# Nanobody edits against an EthD family reductase

The target is an EthD family reductase from Chloroflexota.

Target sequence: MIKFMVMFRQPENAERFENTYQDFLALVERIPDIRRRQVVHGTGSPGGAPMYYRILEIYFDSQDIMEESLKSDAGQEAGAELYRLPKDSFELLYGDVYEEDGGSTPTAEPADAPAESSAEPAEEAQAGAVKASSAD

Starting nanobody, numbered sequentially rather than by an antibody scheme: QVQLVESGGGLVQPGGSLRLSCAASGFTVESYSMYWVRQAPGKGPEWLSHMYIILNSAKYTDSVKGRFTISRDNAKNTLYLQMNSLKPDDTAVYYCVARNYRDRNRYYWGQGTQVTVSS

Computed backbone of the complex, before any changes:
């Protein structure tokens, strides 16, 4: 899977940017063979204000499919619309997407996870403790 | 406002090479579809190569595939055509053409540069 990213820097005029972005997005929606589309809104960064205002991420099944889709009339129209923005106000990048081993941090499994016996360990020992309190 | 100025043509012997340049003004070369077109005496125009918006990939007609290479230098706002293994049949006026997808798909043409391939 390949991801094509348009990374928008902070706009000088937010209203003009949003108007152009909406026109651009309408054209993006006509591009064939898009697998998925995501939008990231920059909310902050560790160093202060975020460098990127918005990141549009467009997924395709392969680089060949991405290139054919971008060569289509719809892709070319979307590209032309994007360039209504100043060229130094966005960056373009695409690349292969892989899920690496250990890509998620395991959720701590409850002691009662289904694959393990649900023998009541310390509690069942506590049942024995209940008996212990009853002493006999 | 949109201007395209070709240069780099001239006389060359068969088997030789030339690099054509197209200096663009009034728009950025990466924002338009860009083409090289040639027209030989008494013939119609032949669309040789197409460089797409955003992509660095290009399409070529069969007569030049493998011999000609279109490229773009965004910093210099210039389109190039590298022509290798030139043949007498390549003799023509070569034009840089830009297509504006936002203005009713209008095409803008340069003035052309002459390439002559002859012994």
């Amino acid at each position: 899977m390949i991801k094509f990213m348009v990374m928008f820097r902070q706009p000088e005029n937010a209203e003009r940017f949003e108007n152009t972005y909406q026109d651009f997005l309408a054209l993006v929606e006509r591009i064939p063979d898009i697998r998925r589309r995501q939008v990231v809104h920059g909310t902050g960064s560790p160093g202060g204000a975020p460098m990127y205002y918005r990141i549009l991420e467009i997924y395709f099944d392969s680089q060949d499919i991405m290139e054919e889709s971008l060569k289509s009339d719809a892709g070319q129209e979307a590209g032309a619309e994007l360039y209504r923005l100043p060229k130094d106000s966005f960056e373009l990048l695409y690349g292969d997407v892989y899920e690496e081993d250990g890509g998620s941090t395991p959720t701590a499994e409850p002691a009662d996870a289904p694959a393990e016996s649900s023998a009541e360990p310390a509690e069942e020992a506590q049942a024995g403790a209940v008996k212990a309190s009853s002493a006999d | 406002q949109v201007q395209l100025v070709e240069s780099g043509g001239g006389l060359v012997q068969p088997g030789g090479s030339l690099r054509l340049s197209c200096a663009a003004s009034g728009f950025t070369v990466e924002s338009y579809s860009m083409y090289w077109v040639r027209q030989a005496p008494g013939k119609g125009p032949e669309w040789l190569s197409h460089m797409y918006i955003i992509l660095n990939s290009a399409k070529y007609t069969d007569s030049v595939k493998g011999r000609f290479t279109i490229s773009r230098d965004n910093a210099k706002n210039t389109l190039y055509l590298q022509m290798n293994s030139l043949k007498p049949d390549d003799t023509a006026v070569y034009y840089c053409v830009a297509r504006n997808y936002r203005d009713r798909n209008r095409y803008y043409w340069g003035q052309g540069t002459q390439v002559t391939v002859s012994s």

All structures and binding changes here are computational predictions, not experimental observations.

## 1. Tyr52Trp

In the starting design, which served as the first template, Tyr52 in the binder's CDR2 lay against target Lys71 and Gln76. With tryptophan there, predicted binding was essentially unchanged. The larger ring kept both partners, so the site appeared to have room for it. Binder Arg104 also formed salt bridges with target Asp73 and Glu77, without evident benefit. The template stayed as it was.

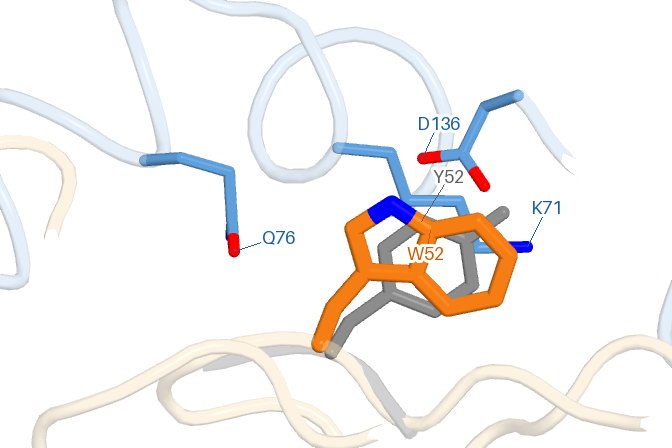
Tyr52Trp beside target Lys71 and Gln76, with the old binder overlaid on the new pose (old side chain gray, new one orange, target residues blue). Dashes in these pictures mark polar contacts in a single prediction; the description keeps to bonds found in a majority of the models.

## 2. Ile53Leu/Ser57Asn

In CDR2, Ile53 made a backbone hydrogen bond to target Gln76 and rested on Gln76, Gly79, Ala80 and Tyr83, while Ser57 only grazed target Glu67 and Lys71. The calculation disfavored this mutant. Asn57 hydrogen-bonded to Glu67 and binder Leu55 reached target Tyr94, but Leu53 lost Tyr83, Leu55 left Lys71, and binder Glu30 lost its salt bridge to target Lys87. The losses may have outweighed the gains, though the two edits could not be judged separately.

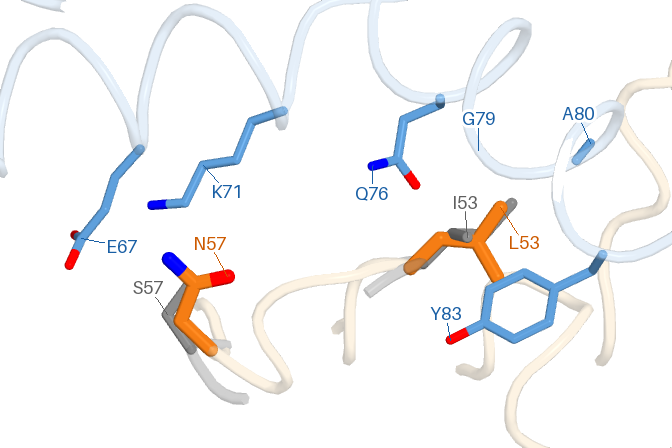
Ile53Leu/Ser57Asn with target Glu67, Lys71, Gln76, Gly79, Ala80 and Tyr83.

## 3. Arg102Tyr

Arg102 in CDR3 formed a salt bridge with target Glu81 and touched Ala80 and Arg84, the latter a like charge. The predicted effect of tyrosine was negative. Its ring met Glu81 and Arg84 but not Ala80. Binder Ile54 gained target Tyr83, while the bridge from binder Glu30 to target Lys87 disappeared. A rigid ring may have been awkward to accommodate among these charged side chains.

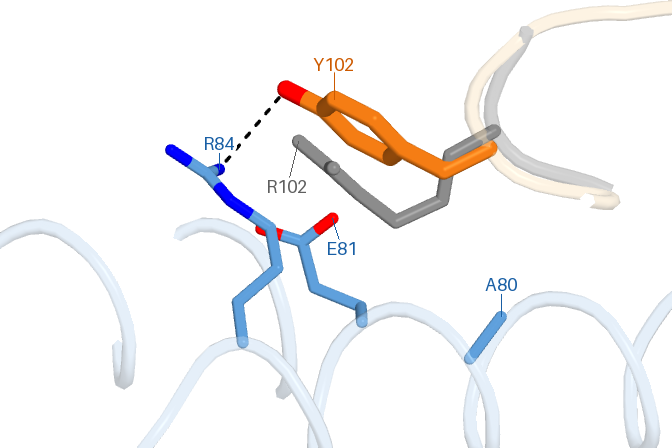
Arg102Tyr with target Ala80, Glu81 and Arg84.

## 4. Tyr101Lys

Tyr101, also in CDR3, leaned on target Gln76 and Glu77. The lysine mutant ranked lower. It kept both contacts and added a salt bridge to target Asp73, and binder Ile54 reached Tyr83. However, binder Ser33 lost its hydrogen bond to Gln76, and Ile53 came off target Ala80. The new ion pair, which had to compete with water, perhaps could not repay those losses.

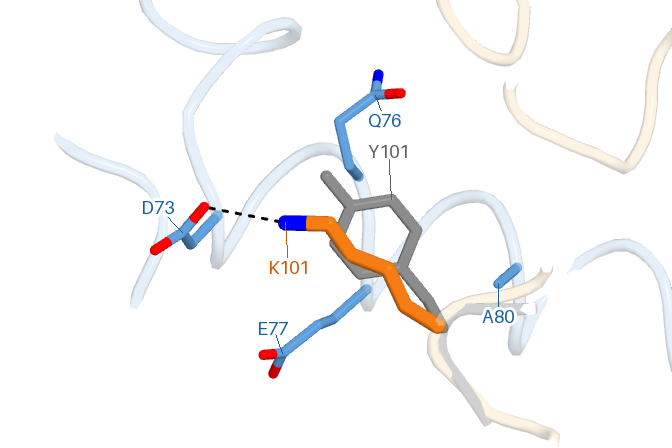
Tyr101Lys with target Asp73, Gln76, Glu77 and Ala80.

## 5. Ser31Pro/Tyr101His

Ser31 in CDR1 sat against target Tyr83, and Tyr101 against target Gln76 and Glu77. Replacing both weakened the modelled interaction. Pro31 still touched Tyr83, whereas His101 retained only Gln76. Either the smaller ring at 101 or proline's constraint on the CDR1 backbone could have been responsible.

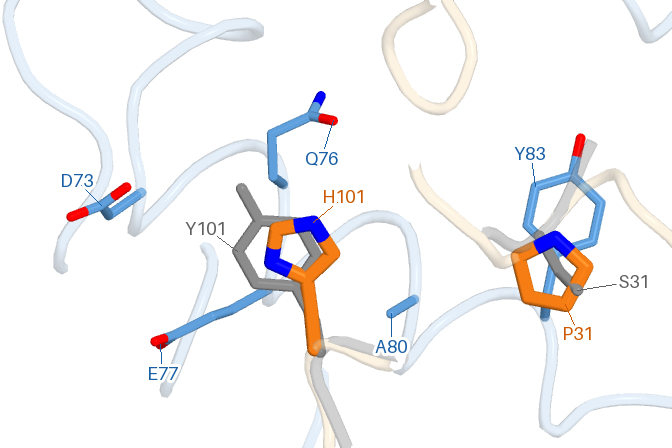
Ser31Pro/Tyr101His with target Asp73, Gln76, Glu77, Ala80 and Tyr83.

## 6. Leu55Ile

Leu55 in CDR2 covered Glu67, Leu70 and Lys71 on a target helix. Isoleucine made no appreciable difference to predicted binding and was not adopted. It gave up Glu67 but kept Leu70 and Lys71, suggesting that an aliphatic side chain of this size supplied the packing that mattered.

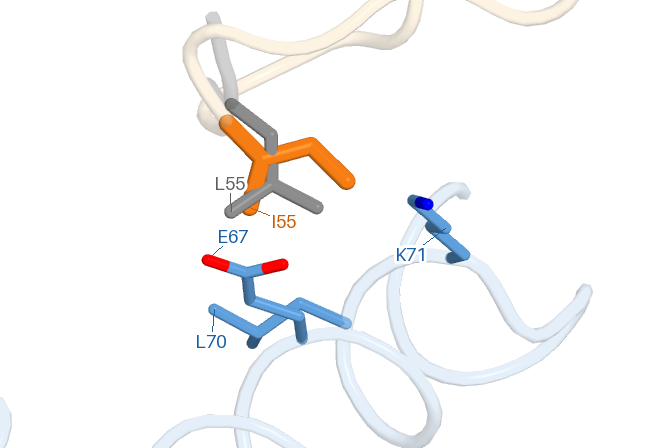
Leu55Ile with target Glu67, Leu70 and Lys71.

## 7. Ser31Gly

This edit removed the CDR1 side chain that had touched target Tyr83. Predicted binding improved, and the mutant became the template. Gly31 only brushed target Ala80 and Tyr83, but its surroundings changed: binder Thr28 and Ile54 now met Tyr83, Ile53 left it, and binder Ser57 hydrogen-bonded to target Glu67. Glycine's small size and backbone freedom probably let the loops settle differently around the tyrosine ring.

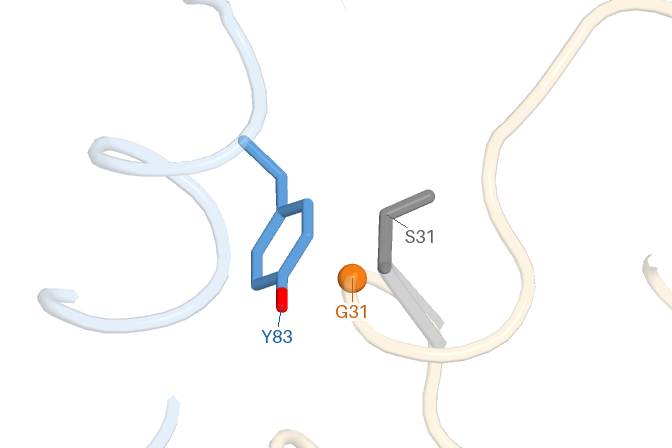
Ser31Gly beside target Tyr83.

## 8. Gly31Met/Ile53Thr

In the new template, Gly31 made little contact, and Ile53 lay on target Gln76, Gly79 and Ala80. The predicted effect of this pair was strongly negative. Met31 reached target Tyr83 and Arg84, but binder Thr28 and Ile54 both lost Tyr83, and Ile54 also left target Leu92 while gaining Gly79. Thr53 held only Gln76, with its backbone hydrogen bond intact. Crowding at 31 and reduced hydrophobic cover at 53 were both plausible causes.

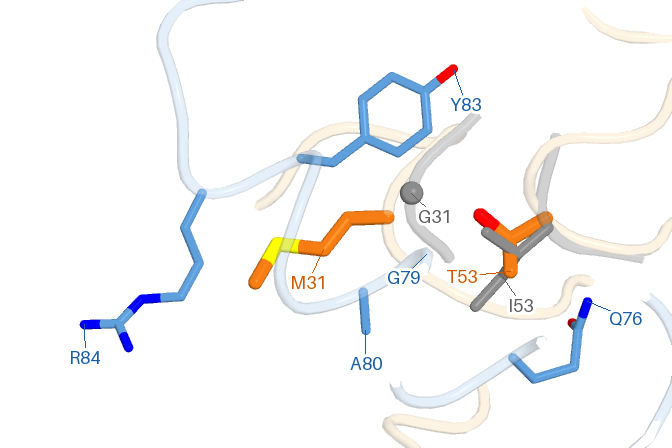
Gly31Met/Ile53Thr with target Gln76, Gly79, Ala80, Tyr83 and Arg84.

## 9. Ile53Leu

Here binder Ile53, with its backbone bond to target Gln76 and its packing along Gln76, Gly79 and Ala80, was changed alone. Predicted binding was reduced. Leucine kept all those contacts, although binder Ser57 lost its hydrogen bond to target Glu67. The contacts explained little, but isoleucine's branching close to the backbone may have suited this stretch of helix better.

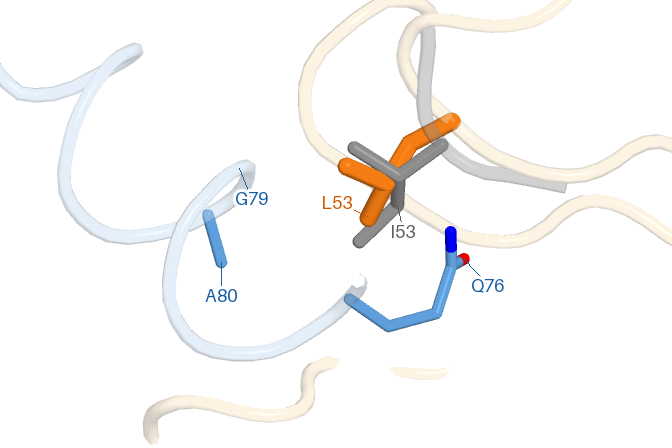
Ile53Leu with target Gln76, Gly79 and Ala80.

## 10. Arg102Val

Binder Arg102 still paired with target Glu81 and lay against Ala80 and Arg84. The valine mutant ranked about level with the template and was not kept. Val102 touched only Ala80. Losing the attraction to Glu81 may have been offset by removing the repulsion from Arg84.

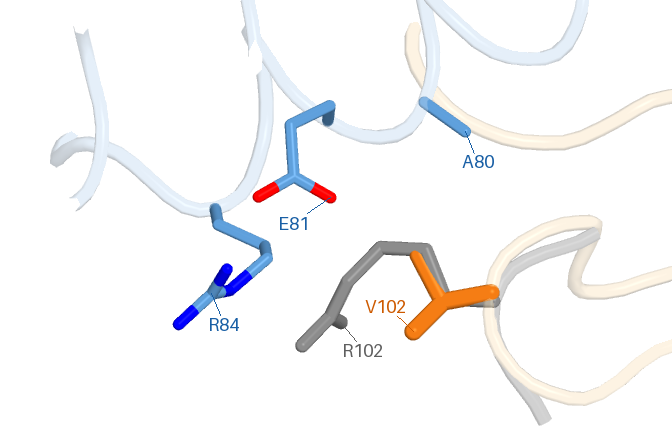
Arg102Val with target Ala80, Glu81 and Arg84.

## 11. Tyr52Phe/Leu55Gln

These CDR2 edits replaced Tyr52, on target Lys71 and Gln76, and Leu55, on target Leu70 and Lys71. The modelled interaction became much weaker. Phe52 kept both partners, Gln55 kept only Leu70, and the hydrogen bond from binder Ser57 to target Glu67 vanished. A polar amide was probably a poor neighbor for Leu70, but the missing tyrosine hydroxyl could also have contributed.

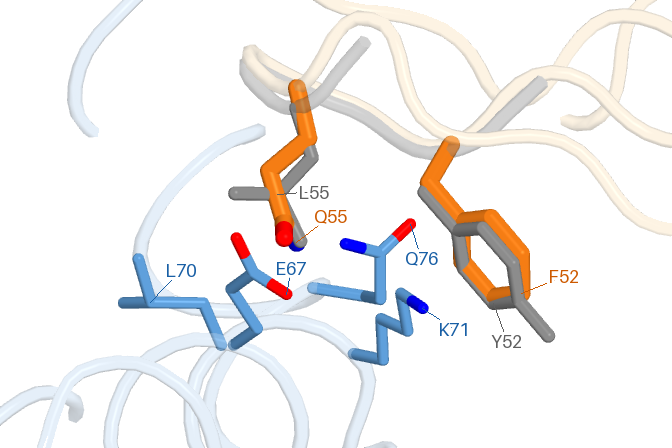
Tyr52Phe/Leu55Gln with target Glu67, Leu70, Lys71 and Gln76.

## 12. Tyr52Leu

The binder's ring against target Lys71 and Gln76 was exchanged for an aliphatic side chain. This mutant was strongly disfavored by the calculation. Leu52 touched the same residues, but binder Ser57 lost its bond to target Glu67 and binder Tyr101 came off target Glu77. Since tryptophan had been tolerated, a broad, flat ring seemed important for supporting the long lysine and glutamine side chains.

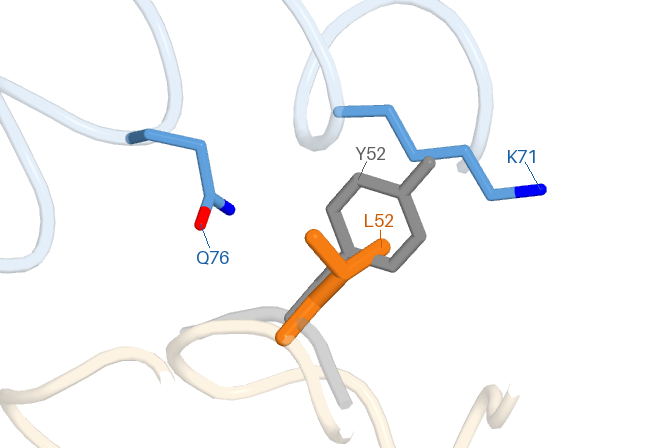
Tyr52Leu with target Lys71 and Gln76.

## 13. Tyr52Ile/Leu55Phe

Binder Tyr52 and Leu55 shared target Lys71, with the former also on Gln76 and the latter on Leu70. Moving the aromatic ring from 52 to 55 produced a mutant that ranked far lower. The model could not place the binder reliably, so no new contacts could be assigned. Ring loss at 52 was a suspect, given the leucine result, but added bulk at 55 could not be excluded.

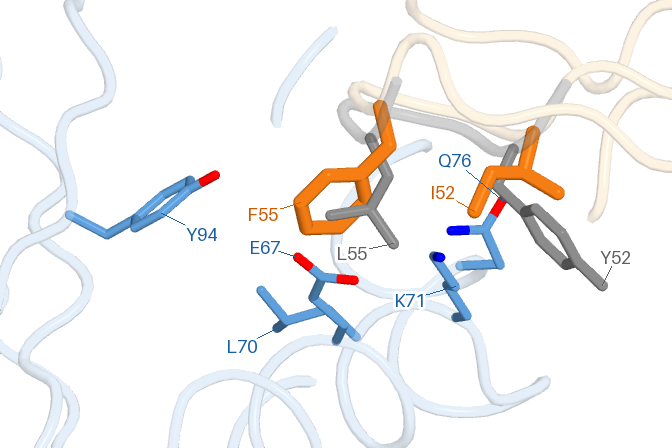
Tyr52Ile/Leu55Phe with target Glu67, Leu70, Lys71, Gln76 and Tyr94.

## 14. Arg102Asp

This edit reversed the charge of the CDR3 residue lying by target Ala80, Glu81 and Arg84. Predicted binding stayed about the same, and the template retained arginine. Asp102 had no persistent contact with the target. Together with valine, this suggested that position 102 added little net benefit, and that tyrosine's penalty had come from its bulk or shape rather than the lost salt bridge.

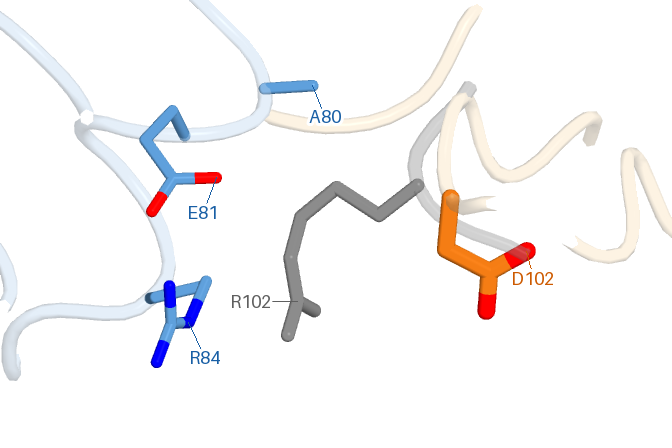
Arg102Asp with target Ala80, Glu81 and Arg84.

## 15. Tyr52Trp/Tyr101Arg

Two binder tyrosines were replaced: Tyr52, on target Lys71 and Gln76, and Tyr101, on target Gln76 and Glu77. The calculation favored the pair, and both edits entered the template. Trp52 kept the old partners, Arg101 formed a salt bridge with target Asp73, and binder Ser33 lost its hydrogen bond to Gln76.

Tryptophan alone had been neutral on the earlier template, but arginine was never tried alone, so neither edit could take the credit. The disfavored Lys101 had also reached Asp73, so the bridge was not a sufficient explanation. Arginine's flat guanidinium group may have fitted better, or the gain may have depended on Trp52 or Gly31.

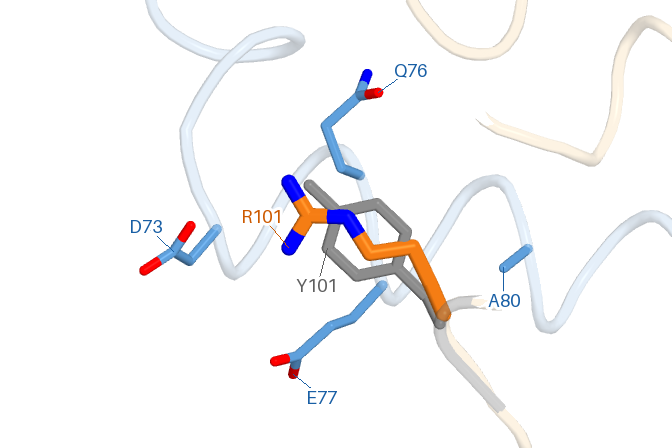
Tyr101Arg with target Asp73, Gln76, Glu77 and Ala80.

## 16. Ser33Glu/Ser57Glu

Ser33 in CDR1 now made only slight contact with target Gln76, while Ser57 in CDR2 hydrogen-bonded to target Glu67. With glutamate at both positions, predicted binding was reduced. Glu33 lay against Gln76, and Glu57 formed a salt bridge with target Lys71 but came close to the negatively charged Glu67. Binder Arg102 also lost packing against target Glu81. Repulsion replacing a hydrogen bond was a likely cost, although Glu33 may have shared the blame.

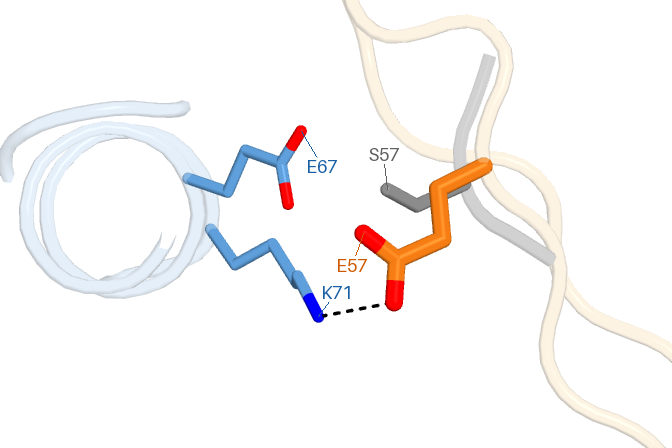
Ser57Glu with target Glu67 and Lys71.

## 17. Leu55Tyr

In this template, binder Leu55 touched target Glu67, Leu70 and Lys71. Tyrosine made the modelled interaction far weaker. It kept those partners, and binder Ser57 even gained a hydrogen bond to Lys71, so the contacts did not account for the drop. The ring may have been too large for a site that had accepted leucine and isoleucine.

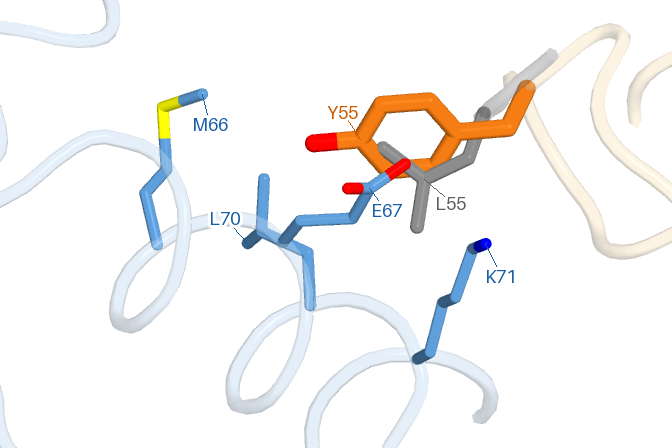
Leu55Tyr with target Met66, Glu67, Leu70 and Lys71.

## 18. Ile54Leu

Ile54 in CDR2 rested against target Tyr83 and Leu92. The predicted effect of leucine was positive, and the edit was carried forward. Leu54 instead met target Phe4, Leu70 and Gly79. Binder Ser33 regained its hydrogen bond to Gln76 and Ile53 returned to Tyr83, while Thr28 left Tyr83 and Arg102 lost packing on Glu81. Branching farther from the backbone probably let leucine fit better into the hydrophobic pocket between the target's helices and strands.

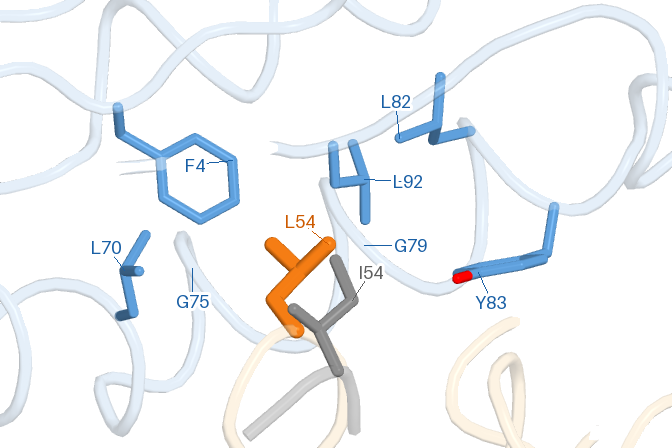
Ile54Leu with target Phe4, Leu70, Gly75, Gly79, Leu82, Tyr83 and Leu92.

## The final design

The best design carried Ser31Gly/Tyr52Trp/Ile54Leu/Tyr101Arg. It ranked far higher than the starting nanobody, and its interface was predicted with confidence.

Final sequence: QVQLVESGGGLVQPGGSLRLSCAASGFTVEGYSMYWVRQAPGKGPEWLSHMWILLNSAKYTDSVKGRFTISRDNAKNTLYLQMNSLKPDDTAVYYCVARNRRDRNRYYWGQGTQVTVSS

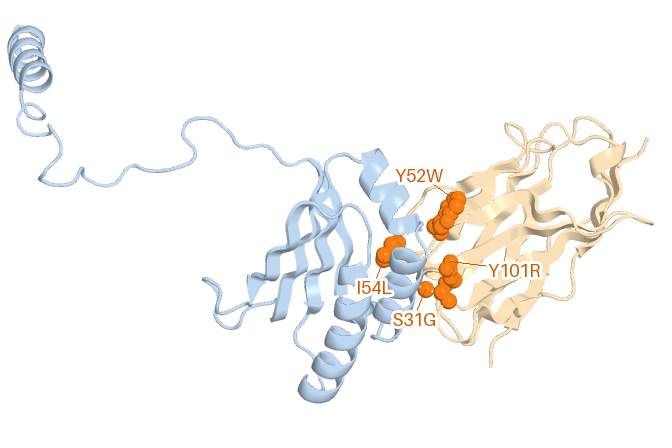
The whole final complex, with the target pale blue, the binder pale orange and the side chains that differ from the start as orange spheres.

## What this target wants from a binder

The predictions favored an interface carried by binder positions 52 to 55 in CDR2. They preferred tyrosine or tryptophan at 52 against target Lys71 and Gln76, and isoleucine at 53 along the helix from Gln76 to Tyr83, with its backbone bonded to Gln76. At 54 they favored leucine, reaching target Phe4, Leu70 and Gly79, and at 55 leucine or isoleucine over Leu70 and Lys71.

Around this core, the calculation favored glycine at binder position 31, near target Tyr83, and arginine at 101, facing target Asp73, at least alongside Trp52. Serines at 33 and 57 fared better than a pair of glutamates, and position 102 accepted arginine, valine or aspartate.

The predictions argued most strongly against leucine at binder position 52 and tyrosine at 55, and also against leucine at 53, lysine at 101 and tyrosine at 102. Side-chain shape in CDR2 appeared to matter more than added salt bridges, which by themselves did not reliably improve predicted binding.